A tryptophan sits on one of the helices of this site, with a valine, an isoleucine and several tyrosines for company. It belongs to a DUF4065 domain-containing protein from Mycobacteriales, the target for a nanobody altered here in successive trials. All structures and outcomes described were predicted by a model, and none came from an experiment.

Target sequence: MASVHDVAAYLVDKFGVLGTMKLEKLAYYSQAWWVARNSVPLFPEHLEAWRMGPVCPELYVCHRRQNFVDSWAWGDVDALTSVEKQHIDAIADVYGAYSGFRLGDMTHQERPWNIAMAKGQNSTIEIEDMRSFFRERDTAGA

Starting nanobody: QVQLVESGGGLVQVGGSLRLSCVVSGSDFSVSTVGWYRQAPGKRREMVADISIFGTTKYAGSVKGRFTISRDNAKKTSYLQMNNVKPEDTGVYYCRLEDYGDYWGQGTQVTVSS

The predicted pose of the binder on its target:
Amino acid sequence: MASVHDVAAYLVDKFGVLGTMKLEKLAYYSQAWWVARNSVPLFPEHLEAWRMGPVCPELYVCHRRQNFVDSWAWGDVDALTSVEKQHIDAIADVYGAYSGFRLGDMTHQERPWNIAMAKGQNSTIEIEDMRSFFRERDTAGA
Amino acid sequence: QVQLVESGGGLVQVGGSLRLSCVVSGSDFSVSTVGWYRQAPGKRREMVADISIFGTTKYAGSVKGRFTISRDNAKKTSYLQMNNVKPEDTGVYYCRLEDYGDYWGQGTQVTVSS
Repeated sequence: MASVHDVAAYLVDKFGVLGTMKLEKLAYYSQAWWVARNSVPLFPEHLEAWRMGPVCPELYVCHRRQNFVDSWAWGDVDALTSVEKQHIDAIADVYGAYSGFRLGDMTHQERPWNIAMAKGQNSTIEIEDMRSFFRERDTAGA
Repeated sequence: QVQLVESGGGLVQVGGSLRLSCVVSGSDFSVSTVGWYRQAPGKRREMVADISIFGTTKYAGSVKGRFTISRDNAKKTSYLQMNNVKPEDTGVYYCRLEDYGDYWGQGTQVTVSS
């Protein structure tokens, strides 16, 4: 199983320079869509509902007080399988044109963040809430 | 302001083909589900096809195998390829964006003639 640090390293390498708020939201969407499609998490680290959107505390402690990062020394891109890399590439293709602020605003309109936030700021965003919401969205329109 | 503009409608012979386009401006197109709907005179608007942000498609049973929905995120455009059209395909075709608002185009007329 990949770590969130391997995902972060891959994202930072792909973008070259990445805003830290955007990094957190892309890691969130990578997990959310992966668990929706595979029924298991991409990485074991938990995500929390913060005021500006989902945050992984394990990532946050490594980038706090920085607005941008150009490398991620805590992860190894070679720990990711080709299927996992293809998934992260698809996430970046869809969400990567948006600012971290806009991505955060998108999460405020989605059940996983809202369910967790209803329990209090910094509450865990549950894997099952991500799975059910994003699976439903992938098959919406029927 | 979000705008959806359908084009490509018109007269088509039974068994023929037609390609509809929906160009979107002022929205988060790449993160929105796109739908195509149609309405014949005196009937309810019905779903024809949907495409998710990662390309998962759904079709109404009446068009499955004949119509193909696609999207081009770079052009903010969805296409509906209509093949082997039938008289019952006649109607006004609308595109729809979902997920971050609910937006509709003005529609484009498709008329299938014998």

Numbering runs sequentially along each chain rather than following an antibody scheme, and every substitution is in the nanobody. At the start, CDR1 lay against the target's Val94, Tyr98 and Arg102, CDR2 covered Trp33 and reached Asp138, and CDR3 met Glu110 and Arg137.

The first trial was D50L+D99E. Asp50 grazed the target's Ala140 and Gly141, while Asp99 formed a salt bridge with its Arg137. The pair was predicted to be tolerated, with no real change, so the starting design stayed. Leu50 rested on Ala140 and Glu99 kept the bridge, suggesting that either acid could reach the arginine.

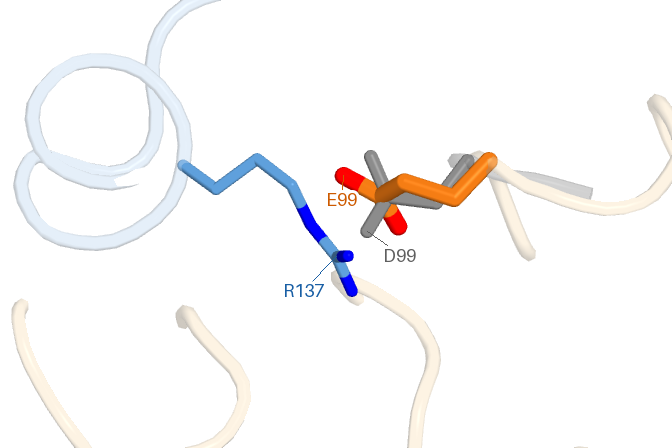
D99E beside Arg137, with the old side chain gray, the new one orange and target residues blue. Each close-up shows one of several predicted models, with close polar atoms joined by dashes; the discussion ignores those that don't recur across predictions.

S52G removed a CDR2 side chain that lay against the target's Asp138. It too was predicted to be tolerated, making little difference, and was not kept. Glycine had no stable contact, so the serine had probably contributed little.

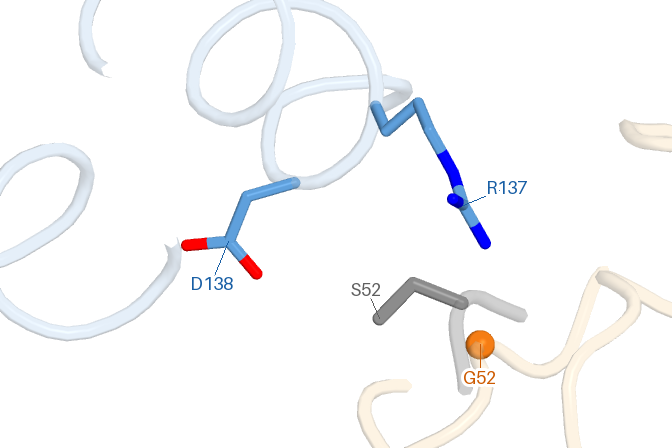
S52G with the target's Arg137 and Asp138.

D28Y replaced a CDR1 aspartate that touched the target's Tyr98 and Met106 and paired with its Arg102. The substitution was predicted to be advantageous and gave a new best design. Tyr28 lay against Arg102 and Met106, and the binder's Ser27 gained a hydrogen bond to Arg102. A broad ring across arginine and methionine may have been worth more than the salt bridge.

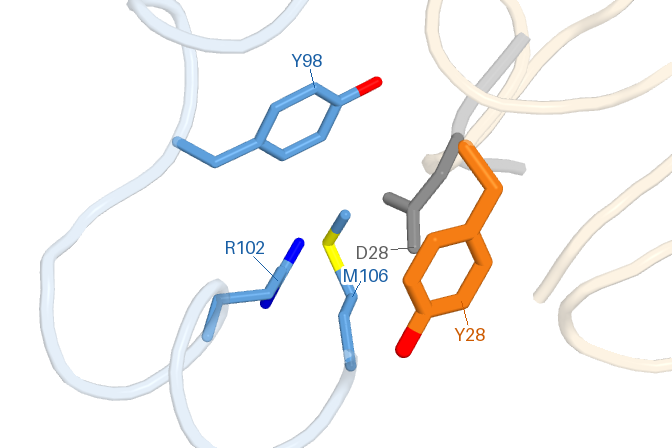
D28Y with the target's Tyr98, Arg102 and Met106.

Next came F54W+T56D in CDR2. Phe54 nestled among the target's Trp33, Arg37, Ala90, Ile91 and Val94, and Thr56 hydrogen-bonded to its Asp138. The prediction was severely damaging, and the model could not place the nanobody reliably. Repulsion from Asp138 or crowding by the larger ring was possible, but the trial could not separate them.

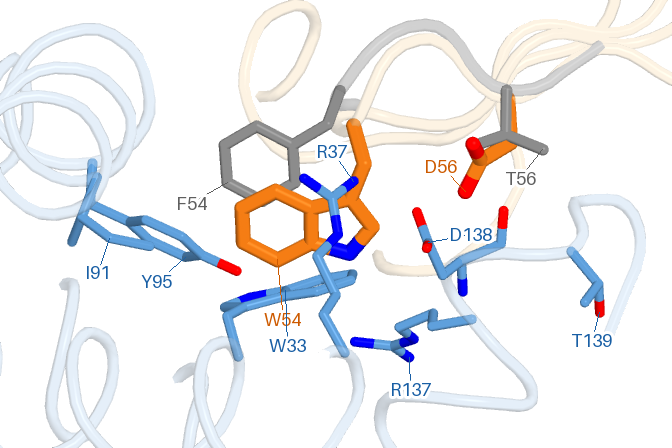
F54W+T56D laid onto the earlier pose, near the target's Trp33, Arg37 and Asp138.

D99E+Y100W altered the bridge to the target's Arg137 and a tyrosine that leaned on its Met106 and Gln109 while hydrogen-bonding to Glu110 and Arg137. Together they were predicted to be damaging. Glu99 kept the bridge but lost a backbone hydrogen bond, and Trp100 packed without either of tyrosine's bonds. Since D99E had been tolerated in another pair, the missing hydroxyl was the likelier cause.

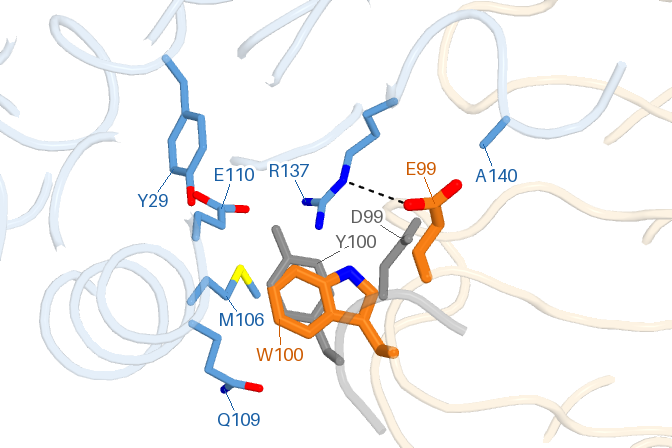
D99E+Y100W with the target's Met106, Gln109, Glu110 and Arg137.

Y28A+F29L removed two CDR1 rings, one lying on the target's Arg102 and Met106, the other brushing its Tyr98. This was predicted to be highly damaging and left no dependable pose. Lost packing at 28 may have mattered, as may a change in the loop's support at 29.

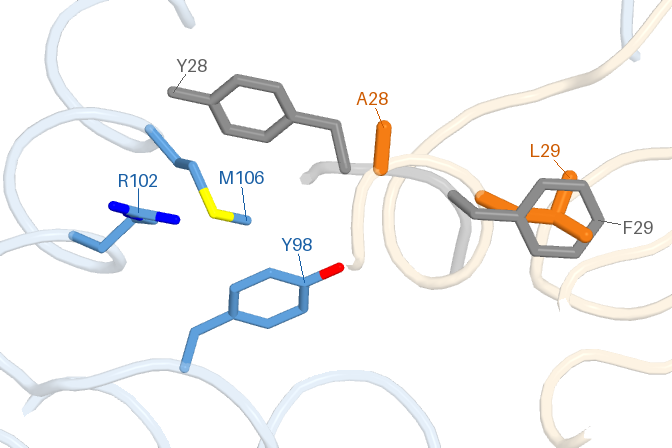
Y28A+F29L laid onto the earlier pose, beside the target's Tyr98, Arg102 and Met106.

In S52K+F54H, the serine had touched the target's Asp138 and Ala140, and the phenylalanine had occupied the patch around its Trp33. The model rated the pair very damaging and found no convincing arrangement. Lysine may have been too long, or histidine too polar for its surroundings.

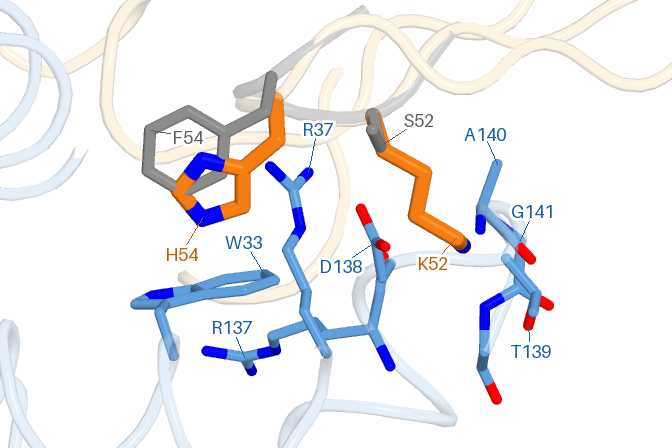
S52K+F54H laid onto the earlier pose, near the target's Trp33, Arg37 and Asp138.

F29L+S30Y changed Phe29, at the edge of the target's Tyr98, and Ser30, which hydrogen-bonded to Tyr98 and the backbone of Val94. The predicted effect was damaging. Leu29 only skimmed Met106, and Tyr30 grazed Tyr98 with both bonds gone. A short polar side chain probably fitted this close approach better.

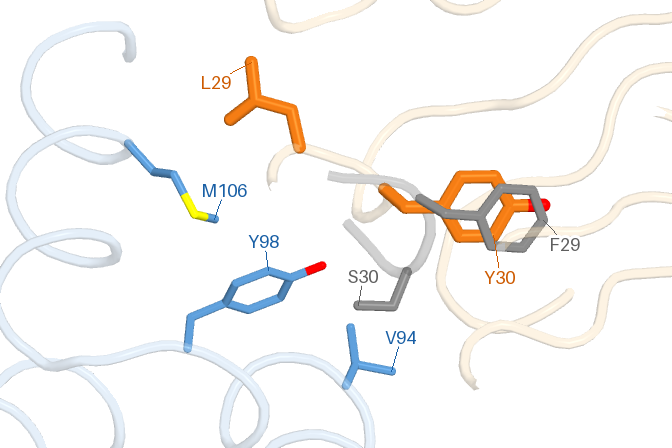
F29L+S30Y with the target's Val94, Tyr98 and Met106.

F54W+D99N enlarged the ring beside the target's Trp33 and neutralized the salt-bridge partner of its Arg137. Predicted to be advantageous, the pair became part of the best design so far. Trp54 kept the old contacts and reached Tyr95, while Asn99 held Arg137 through hydrogen bonds. Neither could be credited alone, but the patch apparently had room for tryptophan and the bridge was dispensable.

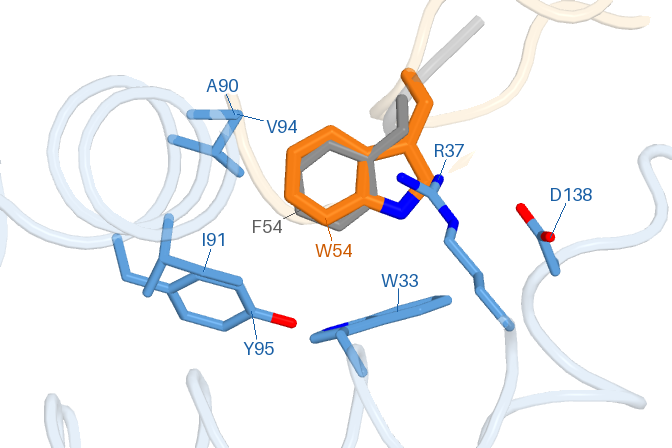
F54W with the target's Trp33, Arg37, Val94 and Tyr95.

T56D+E98K changed two residues that had no lasting target contact at this stage. The combination was predicted to be strongly damaging, with no trustworthy pose. The contacts offered no explanation.

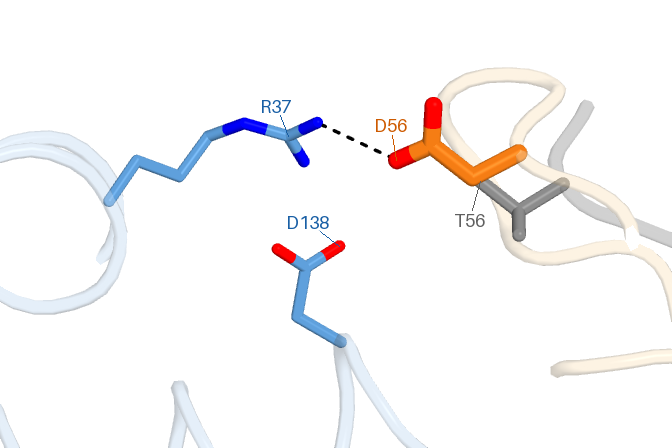
T56D with the target's Arg37 and Asp138.

Y100T shortened the residue that touched the target's Met106, Gln109, Glu110 and Arg137. On its own, it was predicted to be severely damaging. Thr100 reached only Gln109, and contacts in both other loops were lost. Threonine has a hydroxyl too, but presumably could not carry it far enough.

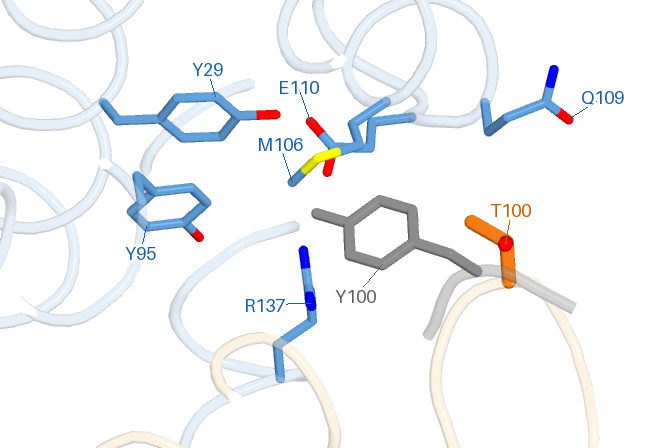
Y100T with the target's Met106, Gln109, Glu110 and Arg137.

V31L+W54L put leucine in place of Val31, which touched the target's Val94, Tyr95, Tyr98 and Met106, and of Trp54 in the neighboring patch. The result was very damaging in the prediction, and no reliable complex emerged. Leucine could have crowded the first position or underfilled the second.

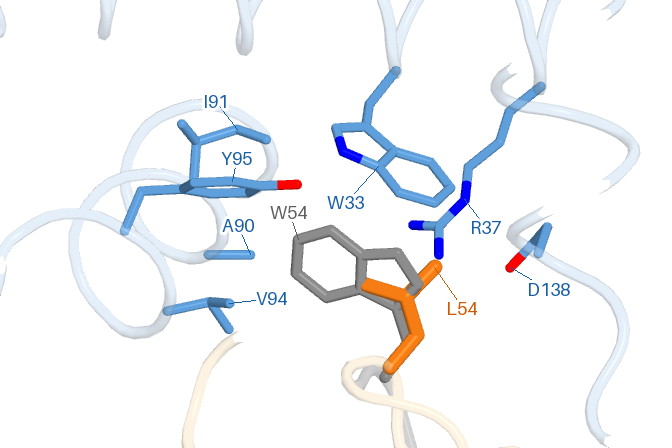
W54L laid onto the earlier pose, among the target's Trp33, Ile91, Val94 and Tyr95.

E98D+G101S involved a glutamate with no regular target contact and a glycine that brushed the target's Gln109. It was predicted to be highly damaging. Neither new residue settled against the target, and the binder's Val31 and Ile53 lost some packing. The contacts left the cause unclear, though CDR3 may have needed glycine's backbone freedom.

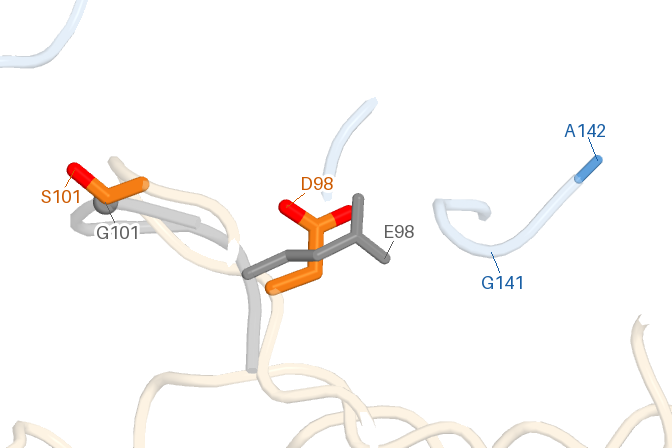
E98D+G101S with the target's Gly141 and Ala142.

W54Y exchanged the ring lying between the target's Trp33 and Tyr95 for another aromatic. This single substitution was predicted to be severely damaging, leaving the pose uncertain. Phenylalanine had fitted here earlier, so the likely trouble was a hydroxyl pushed into a largely nonpolar patch.

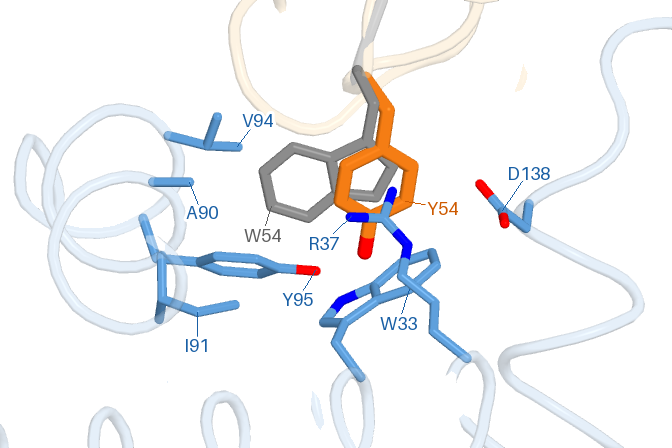
W54Y laid onto the earlier pose, among the target's Trp33, Ile91, Val94 and Tyr95.

S52A+E98K replaced Ser52, by now just grazing the target's Asp138, and Glu98, which had no steady partner. The pair was predicted to be advantageous and was carried forward. Ala52 lightly touched the target from Arg137 to Ala140, Lys98 brushed Gly141 and Ala142, and the binder's Thr56 bonded to the backbone of Asp138. The target's tail may have settled more comfortably, though such faint contacts explained little.

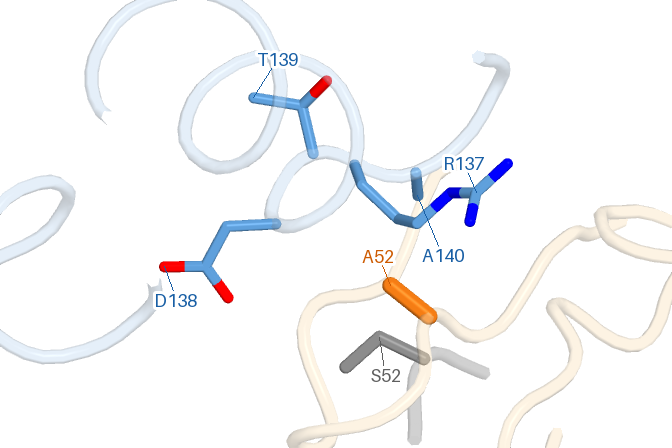
S52A with the target's Arg137, Asp138, Thr139 and Ala140.

V31A+T56D trimmed the valine touching the target's Val94, Tyr95, Tyr98 and Met106, and replaced the threonine bonded to its Asp138 backbone. The prediction was advantageous, and both joined the best design so far. Ala31 touched only Tyr95, Asp56 bonded to the backbone of Ala140, and the binder's Tyr28 and Phe29 gained contacts with the target's Tyr98. The smaller residue may have let CDR1 sit closer. T56D had appeared in two damaging pairs, one with E98K, so its effect seemed to depend on the surrounding residues.

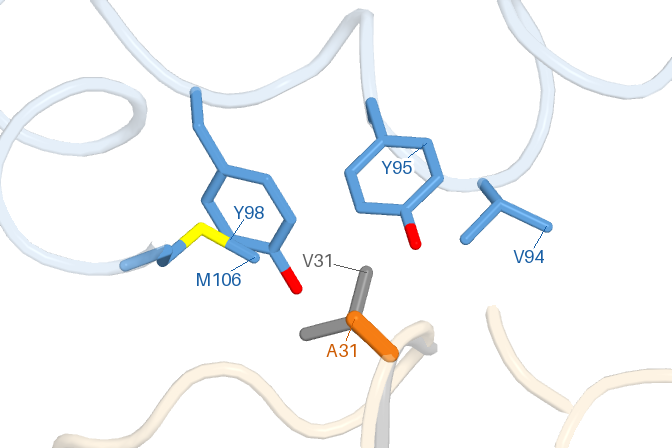
V31A with the target's Val94, Tyr95, Tyr98 and Met106.

Y100K put a flexible, positive side chain where tyrosine had packed on the target's Met106 and bonded to its Glu110 and Arg137. It was predicted to be very damaging, and the model lost confidence in the pose. Lysine might have paired with Glu110, but it lacked the ring and probably sat poorly beside Arg137.

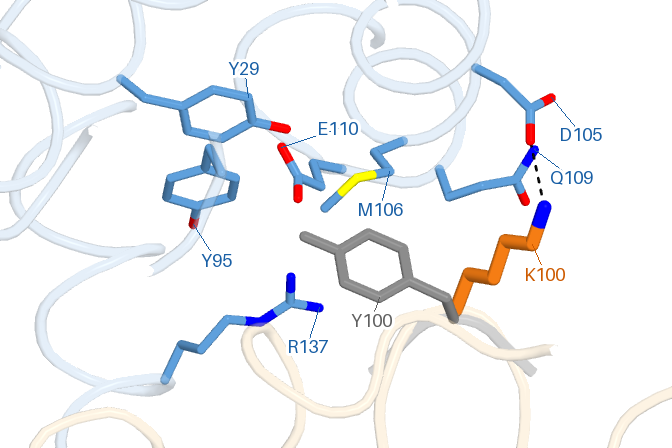
Y100K with the target's Met106, Gln109, Glu110 and Arg137.

N99R replaced an asparagine that rested on the target's Arg137 and bonded to it through the backbone. The predicted effect was strongly damaging. Arg99 still touched Arg137, but brought two positive charges together. Repulsion was the likely reason, since acidic and neutral residues had both been accommodated.

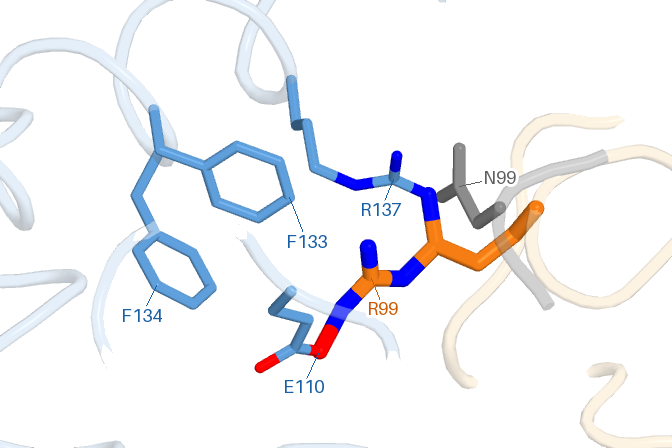
N99R with the target's Glu110, Phe133, Phe134 and Arg137.

The best design overall carried D28Y+V31A+S52A+F54W+T56D+E98K+D99N. It was predicted to be far better than the start, with a confidently modelled interface.

Final nanobody: QVQLVESGGGLVQVGGSLRLSCVVSGSYFSASTVGWYRQAPGKRREMVADIAIWGDTKYAGSVKGRFTISRDNAKKTSYLQMNNVKPEDTGVYYCRLKNYGDYWGQGTQVTVSS

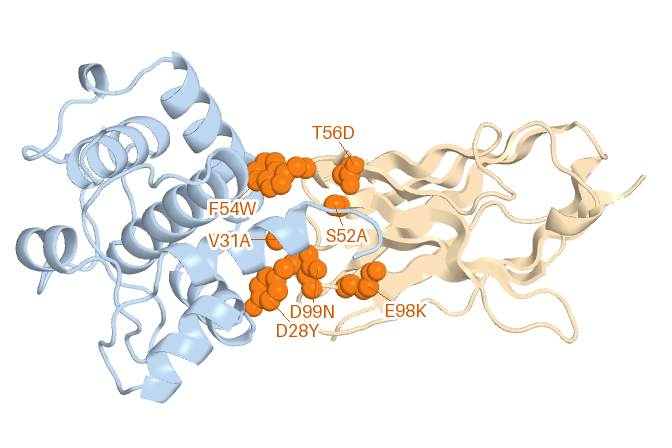
The final complex, with the target pale blue, the binder pale orange and side chains that differ from the start as orange spheres.

For this target, the predictions favored aromatic side chains at three binder positions. Position 54 suited tryptophan or phenylalanine against the target's Trp33, Ile91 and Val94, but not tyrosine. Position 100 wanted tyrosine, whose ring lay on Met106 and Gln109 while it bonded to Glu110 and Arg137. At 28, tyrosine over Arg102 and Met106 did better than a salt-bridging aspartate.

Around these, the predictions leaned toward small residues, on evidence mostly from paired substitutions: serine at 30 to bond with the target's Val94 and Tyr98, and alanine at 31 and 52. Position 99 accepted asparagine or an acid facing Arg137, while Asp56 and Lys98 were favored only in certain combinations. The things to avoid were a positive charge at 99 or 100, a shortened side chain at 100, a hydroxyl on the ring at 54 and, less certainly, bulk at 30, 31 or 52 or the loss of Phe29 or Gly101.